# A minibinder against a DUF2383 domain-containing protein

The surface this binder covers consists of a largely charged loop, the greasy start of the helix that follows it, and a neighbouring stretch from earlier in the chain. It belongs to a DUF2383 domain-containing protein from Xanthomonadaceae. The structures and binding effects described here are a computer model's presumably reasonable estimates, and none has been measured.

Target sequence: MTDTSSNLTDLIEISEDGYAFYEEAAQKVKDKKLSALFARMAKVKSELAQELSGEVKAPAGRRKPAKKGESSLGDLARAYAGLRKQEPGSERFVRMAEVEGQLQTTFQKVVLDRDHSFVVRVLAKQYVSKAEVLNKELRAANRGA

Starting binder: DIREALREGASEETVAGLFRERRRRYARDPEKFIDRSFEDIMANVPPGLTTAEIIRAFREFRKFAVRYVEGEMSDREFARRAMRLLRRLRASQ

Backbone model:
Amino acid sequence: MTDTSSNLTDLIEISEDGYAFYEEAAQKVKDKKLSALFARMAKVKSELAQELSGEVKAPAGRRKPAKKGESSLGDLARAYAGLRKQEPGSERFVRMAEVEGQLQTTFQKVVLDRDHSFVVRVLAKQYVSKAEVLNKELRAANRGA
Amino acid sequence: DIREALREGASEETVAGLFRERRRRYARDPEKFIDRSFEDIMANVPPGLTTAEIIRAFREFRKFAVRYVEGEMSDREFARRAMRLLRRLRASQ
Repeated sequence: MTDTSSNLTDLIEISEDGYAFYEEAAQKVKDKKLSALFARMAKVKSELAQELSGEVKAPAGRRKPAKKGESSLGDLARAYAGLRKQEPGSERFVRMAEVEGQLQTTFQKVVLDRDHSFVVRVLAKQYVSKAEVLNKELRAANRGA
Repeated sequence: DIREALREGASEETVAGLFRERRRRYARDPEKFIDRSFEDIMANVPPGLTTAEIIRAFREFRKFAVRYVEGEMSDREFARRAMRLLRRLRASQ
């Protein structure tokens, strides 16, 4: 599962899944520093989903189907669902960091995939830049958890 | 190639001819014509525009590019508008 990027609809959906997870996590965690980090992650994902949604074309009859093999985004969506049921702790942080790293890699592939429109690739690049910073903070927070 | 022609300051007529050739090449995929053409314009803009500015410029470009691919605008007028947009984006630096 290392081939072409996911289609736009799947990218929007996984961004929304991440938003929902971090919005809830920010409200539930007691540590104010972690709450602020999770809120920033939620905001970045919400903005990405909204901006990508603006690029959905009226039915032009052709959307690139989900990757010509399988969709790793289905696995990531299930991972977010699992994280919601998991107790806070260092193991949860490790899983969160893994999910976010895989998502960052997914959007890095979008940046290079010229089957995506120019604007979608620009949005993906913006997300990758923000994700690099936030994911480092997430990993650092694990060492303090 | 349109990216090079824009960089070298080619005339409106040269650029118009290149857009006509590209439009023909992408006749069955006008959305790719639009995307590739905007990409070439943006390759000629110095870095520094925010994502919001890039998207706003794209939406402006798309408005007249759709008219062009639908046959409502001449090659020359499309080239003129594209070159005017490029000049404006360069000046906004």

The 93-residue binder meets the target with its helices 3 and 4. Each variant makes one edit to the parent sequence, meaning the best design so far, and is compared with it. Edits always refer to the binder.

## The contact faces of helices 3 and 4

Q: Binder Asp35, in helix 3, rests against Ser117 in the target's loop. What does p.Asp35Leu do?

A: Predicted binding is greatly reduced, and the model cannot place the binder with confidence. Leucine removes a negative charge and adds greasy bulk, probably a poor match for this polar loop.

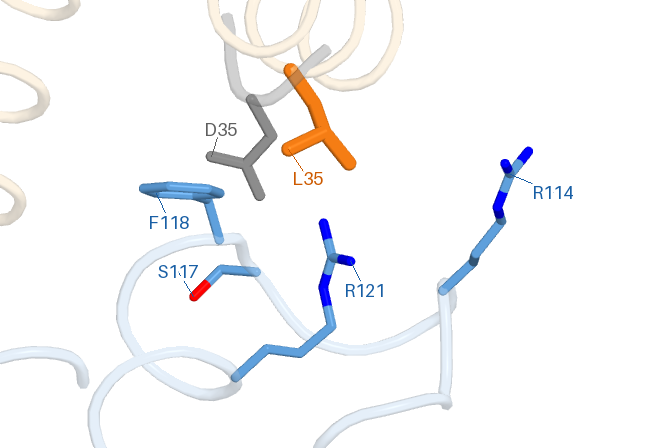
The p.Asp35Leu site with target Arg114, Ser117, Phe118 and Arg121, showing the old side chain in gray, the new one in orange and target residues in blue. Dashes in these pictures mark polar contacts in a single prediction; the text follows the consensus of the predictions, so the two can differ.

Q: Binder Ile54, in helix 4, touches target Phe118 and Val122. How does p.Ile54Phe fare?

A: It is expected to hurt badly. No reliable binding arrangement emerges. Both side chains are hydrophobic, so shape is the likely trouble: a rigid ring may not fit where isoleucine does.

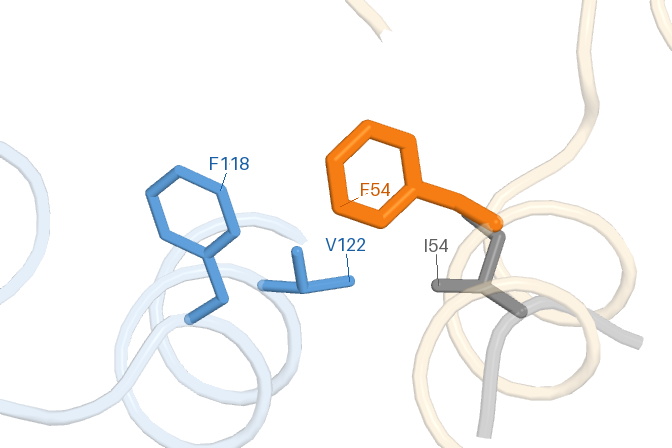
The p.Ile54Phe site beside target Phe118 and Val122.

Q: With p.Asp35Tyr, an aromatic ring bearing a hydroxyl replaces the aspartate next to target Ser117. What follows?

A: Predicted binding is sharply reduced, with no dependable placement of the binder. A polar tip apparently cannot make up for the added bulk and lost charge.

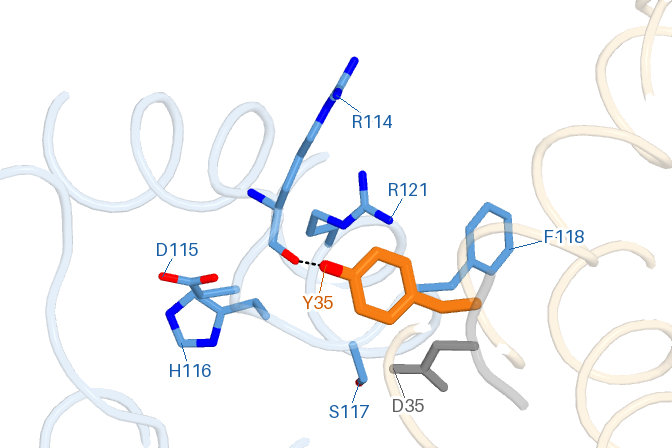
The p.Asp35Tyr site with target residues Arg114 through Phe118, and Arg121.

Q: Binder Glu39, in helix 3, forms salt bridges with target Arg114 and Arg121 and leans on target Phe118. What is the effect of p.Glu39Gly?

A: This edit is expected to hurt severely, and the model settles on no convincing complex. Glycine has no side chain to make any of those contacts, and its flexibility may also weaken the helix.

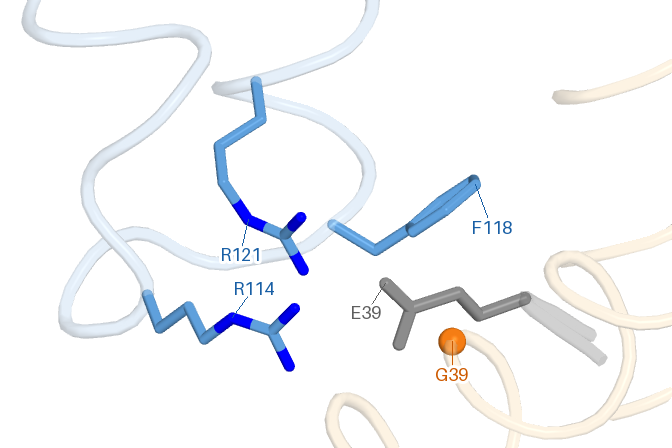
The p.Glu39Gly site facing target Arg114, Phe118 and Arg121.

Q: Binder Thr51, in helix 4, lies against target Val122 and Gln126 and hydrogen-bonds to the latter. What about p.Thr51Gln?

A: Predicted binding is reduced. Glutamine still touches both target residues but loses the hydrogen bond. Its longer, more flexible side chain may fit less snugly than compact threonine.

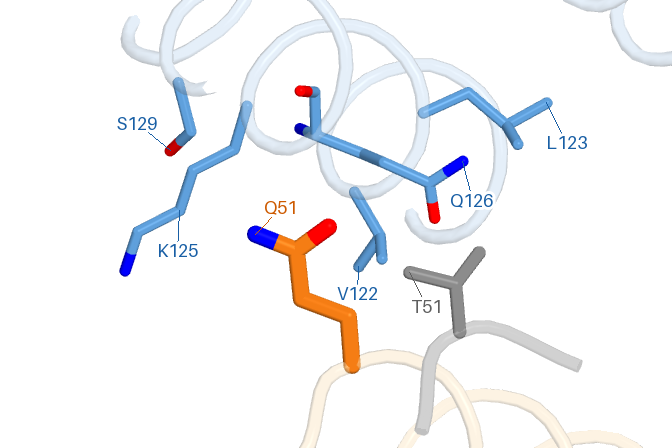
The p.Thr51Gln site near target Val122, Leu123 and Gln126.

Q: How does p.Asp35His, which sets a smaller, polar ring beside target Ser117, compare with the parent sequence?

A: It is expected to hurt a great deal, leaving the binder's position uncertain. Like leucine and tyrosine, histidine is larger than aspartate and lacks its negative charge. Either difference could be responsible.

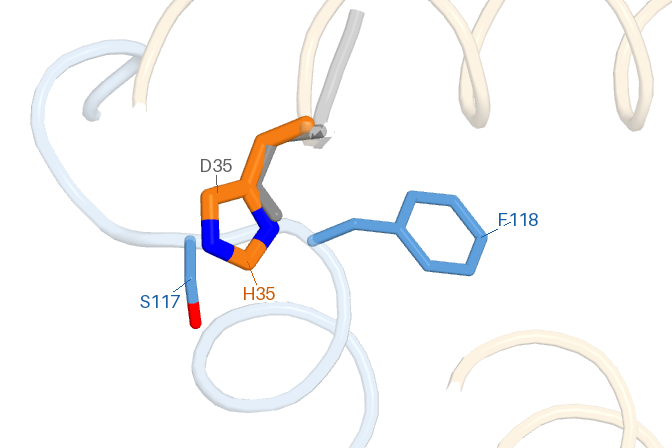
The p.Asp35His site beside target Ser117 and Phe118.

Q: What happens when p.Thr51Lys puts a positive charge in place of the threonine touching target Val122 and Gln126?

A: Predicted binding is reduced. Lysine keeps both contacts, hydrogen-bonds to target Gln126 and adds a salt bridge with target Glu51, but the binder shifts. Accommodating the long side chain may cost more than the new bridge returns.

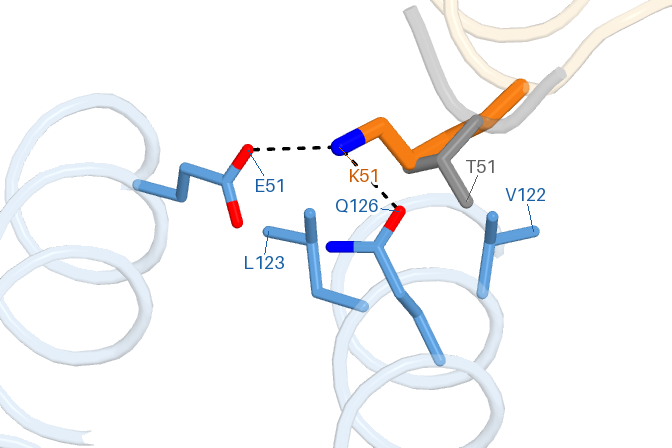
The p.Thr51Lys site with target Glu51, Val122, Leu123 and Gln126.

## Helix 2

Q: Binder Glu21 has no consistent contact with the target. Does removing its charge with p.Glu21Gln matter?

A: Predicted binding is essentially unchanged. Glutamine makes no lasting contact either, so this charge seems to contribute little to the interface.

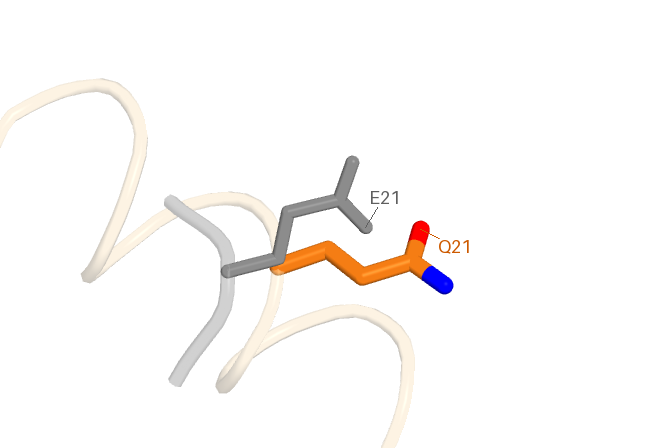
The p.Glu21Gln site, with no target residue near enough to draw.

Q: Binder Thr14 also lacks a stable contact with the target. What comes of adding a charge with p.Thr14Glu?

A: The edit is expected to make little difference. Glutamate likewise stays out of contact, which probably explains the tolerance. The parent sequence remains the starting design.

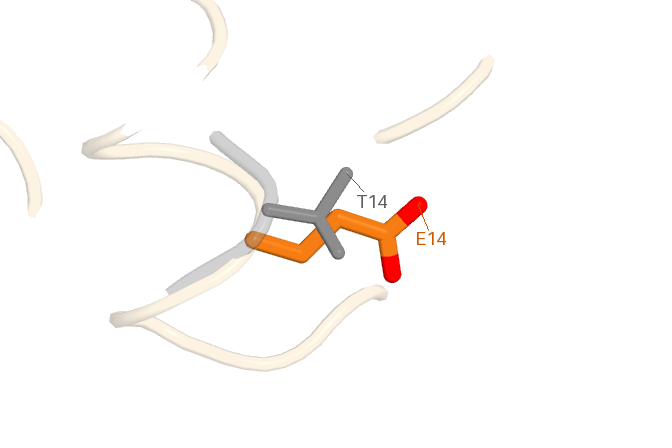
The p.Thr14Glu site, with no target residue within drawing range.

## Helix 3 and the target's loop

Q: In p.Asp35Ser, a small, neutral, polar residue replaces the aspartate against target Ser117. What is the result?

A: Predicted binding is reduced, though less than with the bulkier replacements. Serine hydrogen-bonds to the backbone of target Phe118, while binder Arg36 loses its packing against target Arg114. Small size seems to help here, but aspartate's charge or shape apparently contributes too.

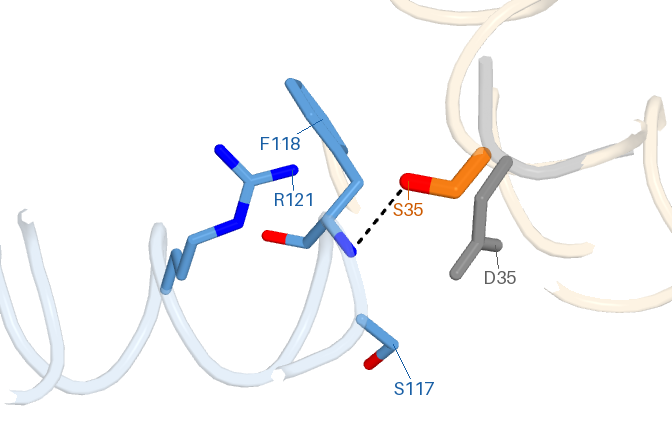
The p.Asp35Ser site with target Ser117, Phe118 and Arg121.

Q: Binder Glu39 touches target Phe118 while bridging target Arg114 and Arg121. How does an aromatic replacement, p.Glu39Phe, perform?

A: It is expected to hurt considerably, and no trustworthy complex is found. A ring could in principle stack with target Phe118, but it cannot form the salt bridges, which probably matter more.

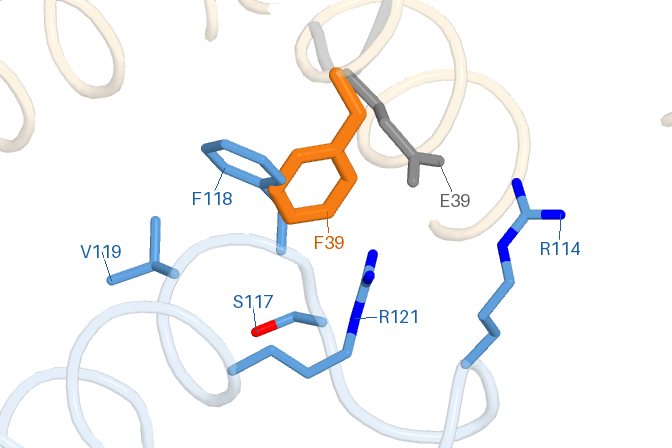
The p.Glu39Phe variant laid onto the parent's pose, with target Arg114, Phe118 and Arg121.

Q: The edit p.Glu39Gln keeps the shape of the glutamate that bridges those two target arginines and removes its charge. What happens?

A: Predicted binding is reduced. Glutamine still touches target Phe118 and hydrogen-bonds to target Arg121, but both salt bridges disappear. The binder moves, and its Arg36 no longer lies along target Arg114. Shape and polarity seem to preserve only part of what glutamate provides.

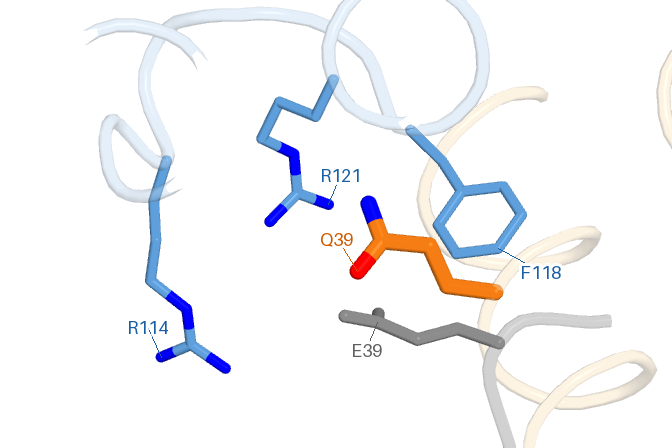
The p.Glu39Gln site facing target Arg114, Phe118 and Arg121.

## Helix 4 and the target's helices

Q: Binder Thr51 touches target Val122 and Gln126, with a hydrogen bond to the latter. What does swapping its hydroxyl for a methyl, p.Thr51Val, do?

A: Predicted binding is improved, and this variant becomes the parent sequence. Valine keeps both contacts without the hydrogen bond, and binder Arg59 gains a hydrogen bond to the backbone of target Gly54. Compact, nonpolar packing seems to count for more here than the original bond, suggesting that length was the problem with glutamine and lysine.

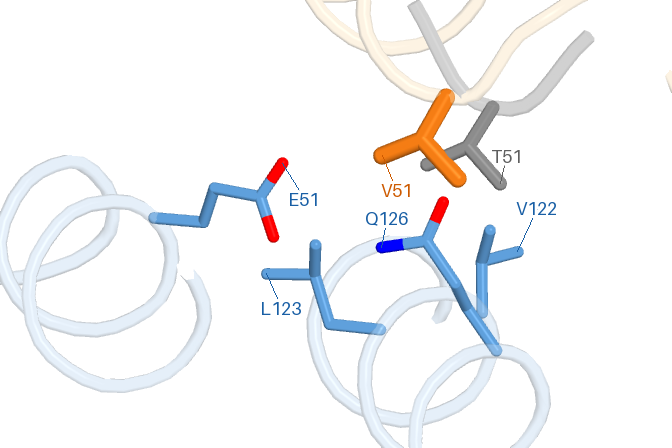
The p.Thr51Val site with target Glu51, Val122, Leu123 and Gln126.

Q: Binder Phe58 rests on target Val119. How does p.Phe58Glu compare with the new parent sequence?

A: It is expected to help, and it is carried forward alongside p.Thr51Val. Glutamate still touches target Val119, so the contacts do not explain the gain. Shedding a bulky ring or placing an acid near target Lys57 might be favorable, but no salt bridge is seen.

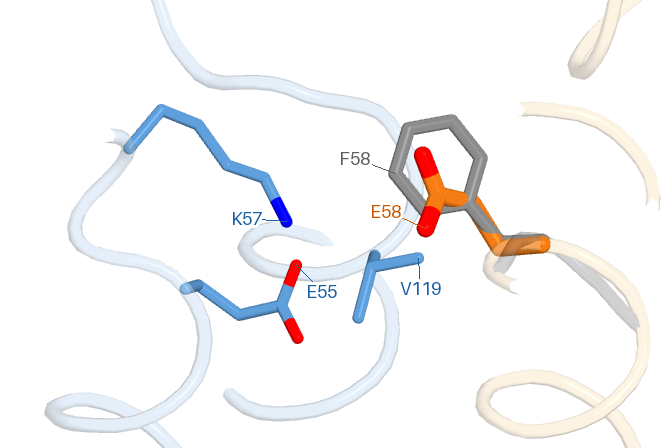
The p.Phe58Glu site near target Glu55, Lys57 and Val119.

Q: In the parent sequence with both edits, binder Val51 touches target Gln126. What is the effect of p.Val51His?

A: Predicted binding is strongly reduced. Histidine keeps that contact and adds a hydrogen bond to target Glu51. As with lysine, the extra polar interaction probably fails to compensate for a larger side chain.

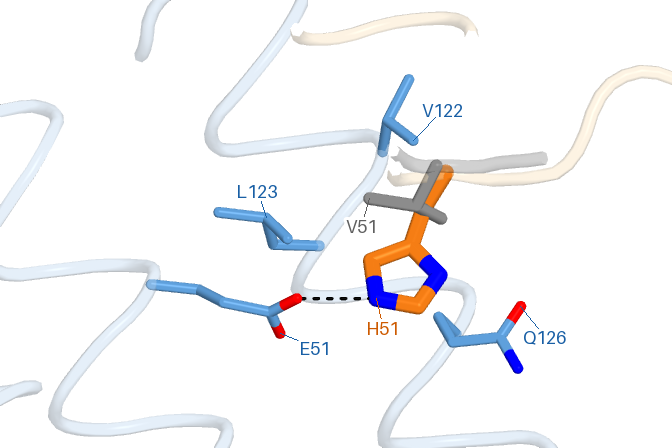
The p.Val51His site with target Glu51, Val122, Leu123 and Gln126.

Q: Binder Ile55 sits against target Val119. What follows from p.Ile55Arg?

A: The edit is expected to hurt substantially. Arginine leaves target Val119, forms a salt bridge with target Glu55, and lies against target Glu51, hydrogen-bonding to its backbone. Binder Val51 meanwhile trades target Gln126 for target Leu123. The new polar contacts apparently cannot replace the hydrophobic fit of isoleucine.

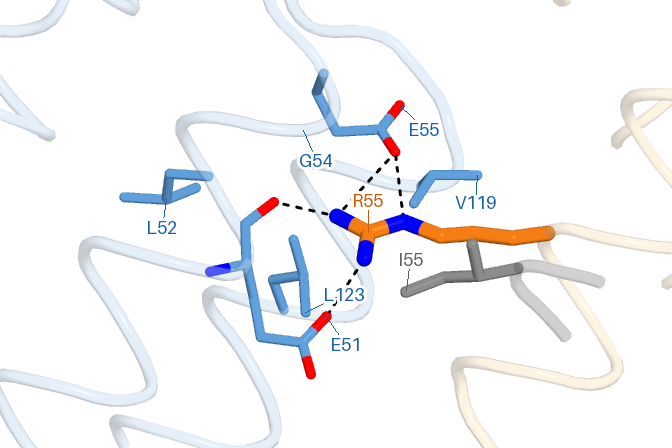
The p.Ile55Arg site with target Glu51, Glu55, Val119 and Leu123.

## Helix 3 around target Phe118

Q: Binder Glu39 still touches target Phe118 and pairs with target Arg114 and Arg121. What does reversing its charge with p.Glu39Arg do?

A: Predicted binding is greatly reduced, and the model offers no credible placement. Repulsion from the two target arginines is the likely cause, on top of the lost salt bridges.

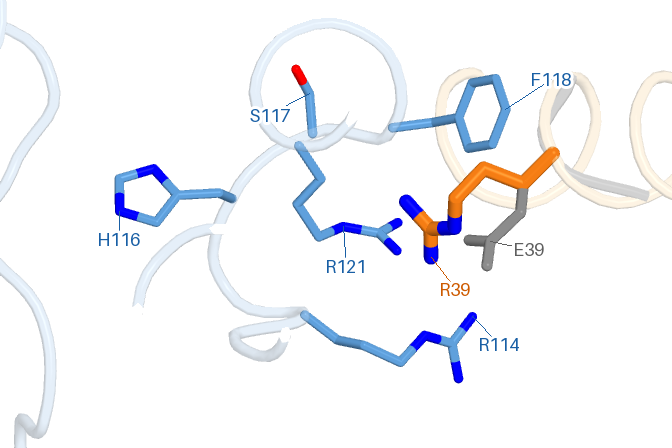
The p.Glu39Arg variant laid onto the parent's pose, with target Arg114, Phe118 and Arg121.

Q: Binder Phe38 lies against target Phe118. How does the smaller hydrophobic residue in p.Phe38Val fare?

A: It is expected to hurt badly. Valine still reaches target Phe118, but the binder shifts. Binder Val51 gains contact with target Val122, and binder Ile54 with target Phe118. However, binder Asp35 loses both its contact with target Ser117 and a hydrogen bond to the backbone of target Phe118, and binder Arg36 loses its packing against target Arg114. The large ring probably holds helix 3 in position against the loop.

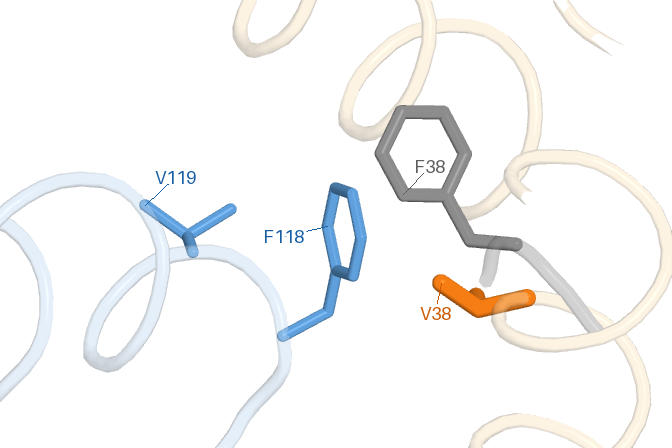
The p.Phe38Val site beside target Phe118 and Val119.

## The whole interface

The best design carries p.Thr51Val and p.Phe58Glu. Its predicted binding is greatly improved over the starting design, and its interface is modelled with confidence.

Final binder: DIREALREGASEETVAGLFRERRRRYARDPEKFIDRSFEDIMANVPPGLTVAEIIRAEREFRKFAVRYVEGEMSDREFARRAMRLLRRLRASQ

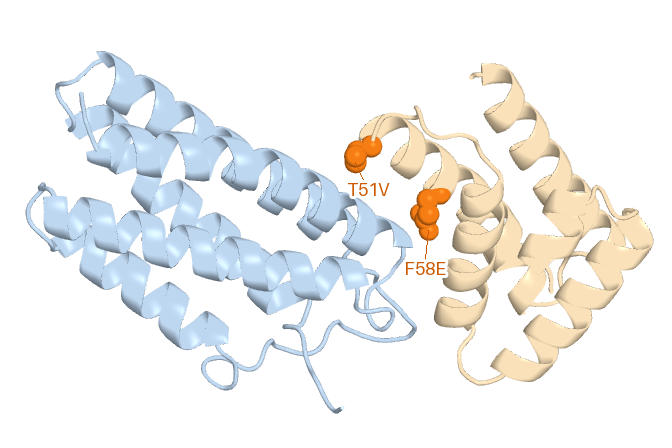
The whole final complex, with the target in pale blue, the binder in pale orange and the side chains changed by p.Thr51Val and p.Phe58Glu as orange spheres.

On binder helix 3, the predictions favor glutamate at position 39 to pair with target Arg114 and Arg121, a small acid at 35 beside target Ser117, and a large aromatic residue at 38 against target Phe118. Binder Arg36 and Met42 also contact this region, but no variant tests them.

On binder helix 4, they favor compact, branched hydrophobic side chains: valine at 51 against target Gln126, isoleucine at 55 against target Val119, and isoleucine over phenylalanine at 54, although that residue has no steady contact in the final model. At 58, glutamate is preferred to phenylalanine for reasons that remain unclear. Binder positions 14 and 21 each tolerate the one edit tried.

The predictions argue against adding bulk at binder positions 35, 51 and 54, shrinking 38, removing or reversing the charge at 39, and giving up a close fit at 51 or 55 to reach the target's glutamates.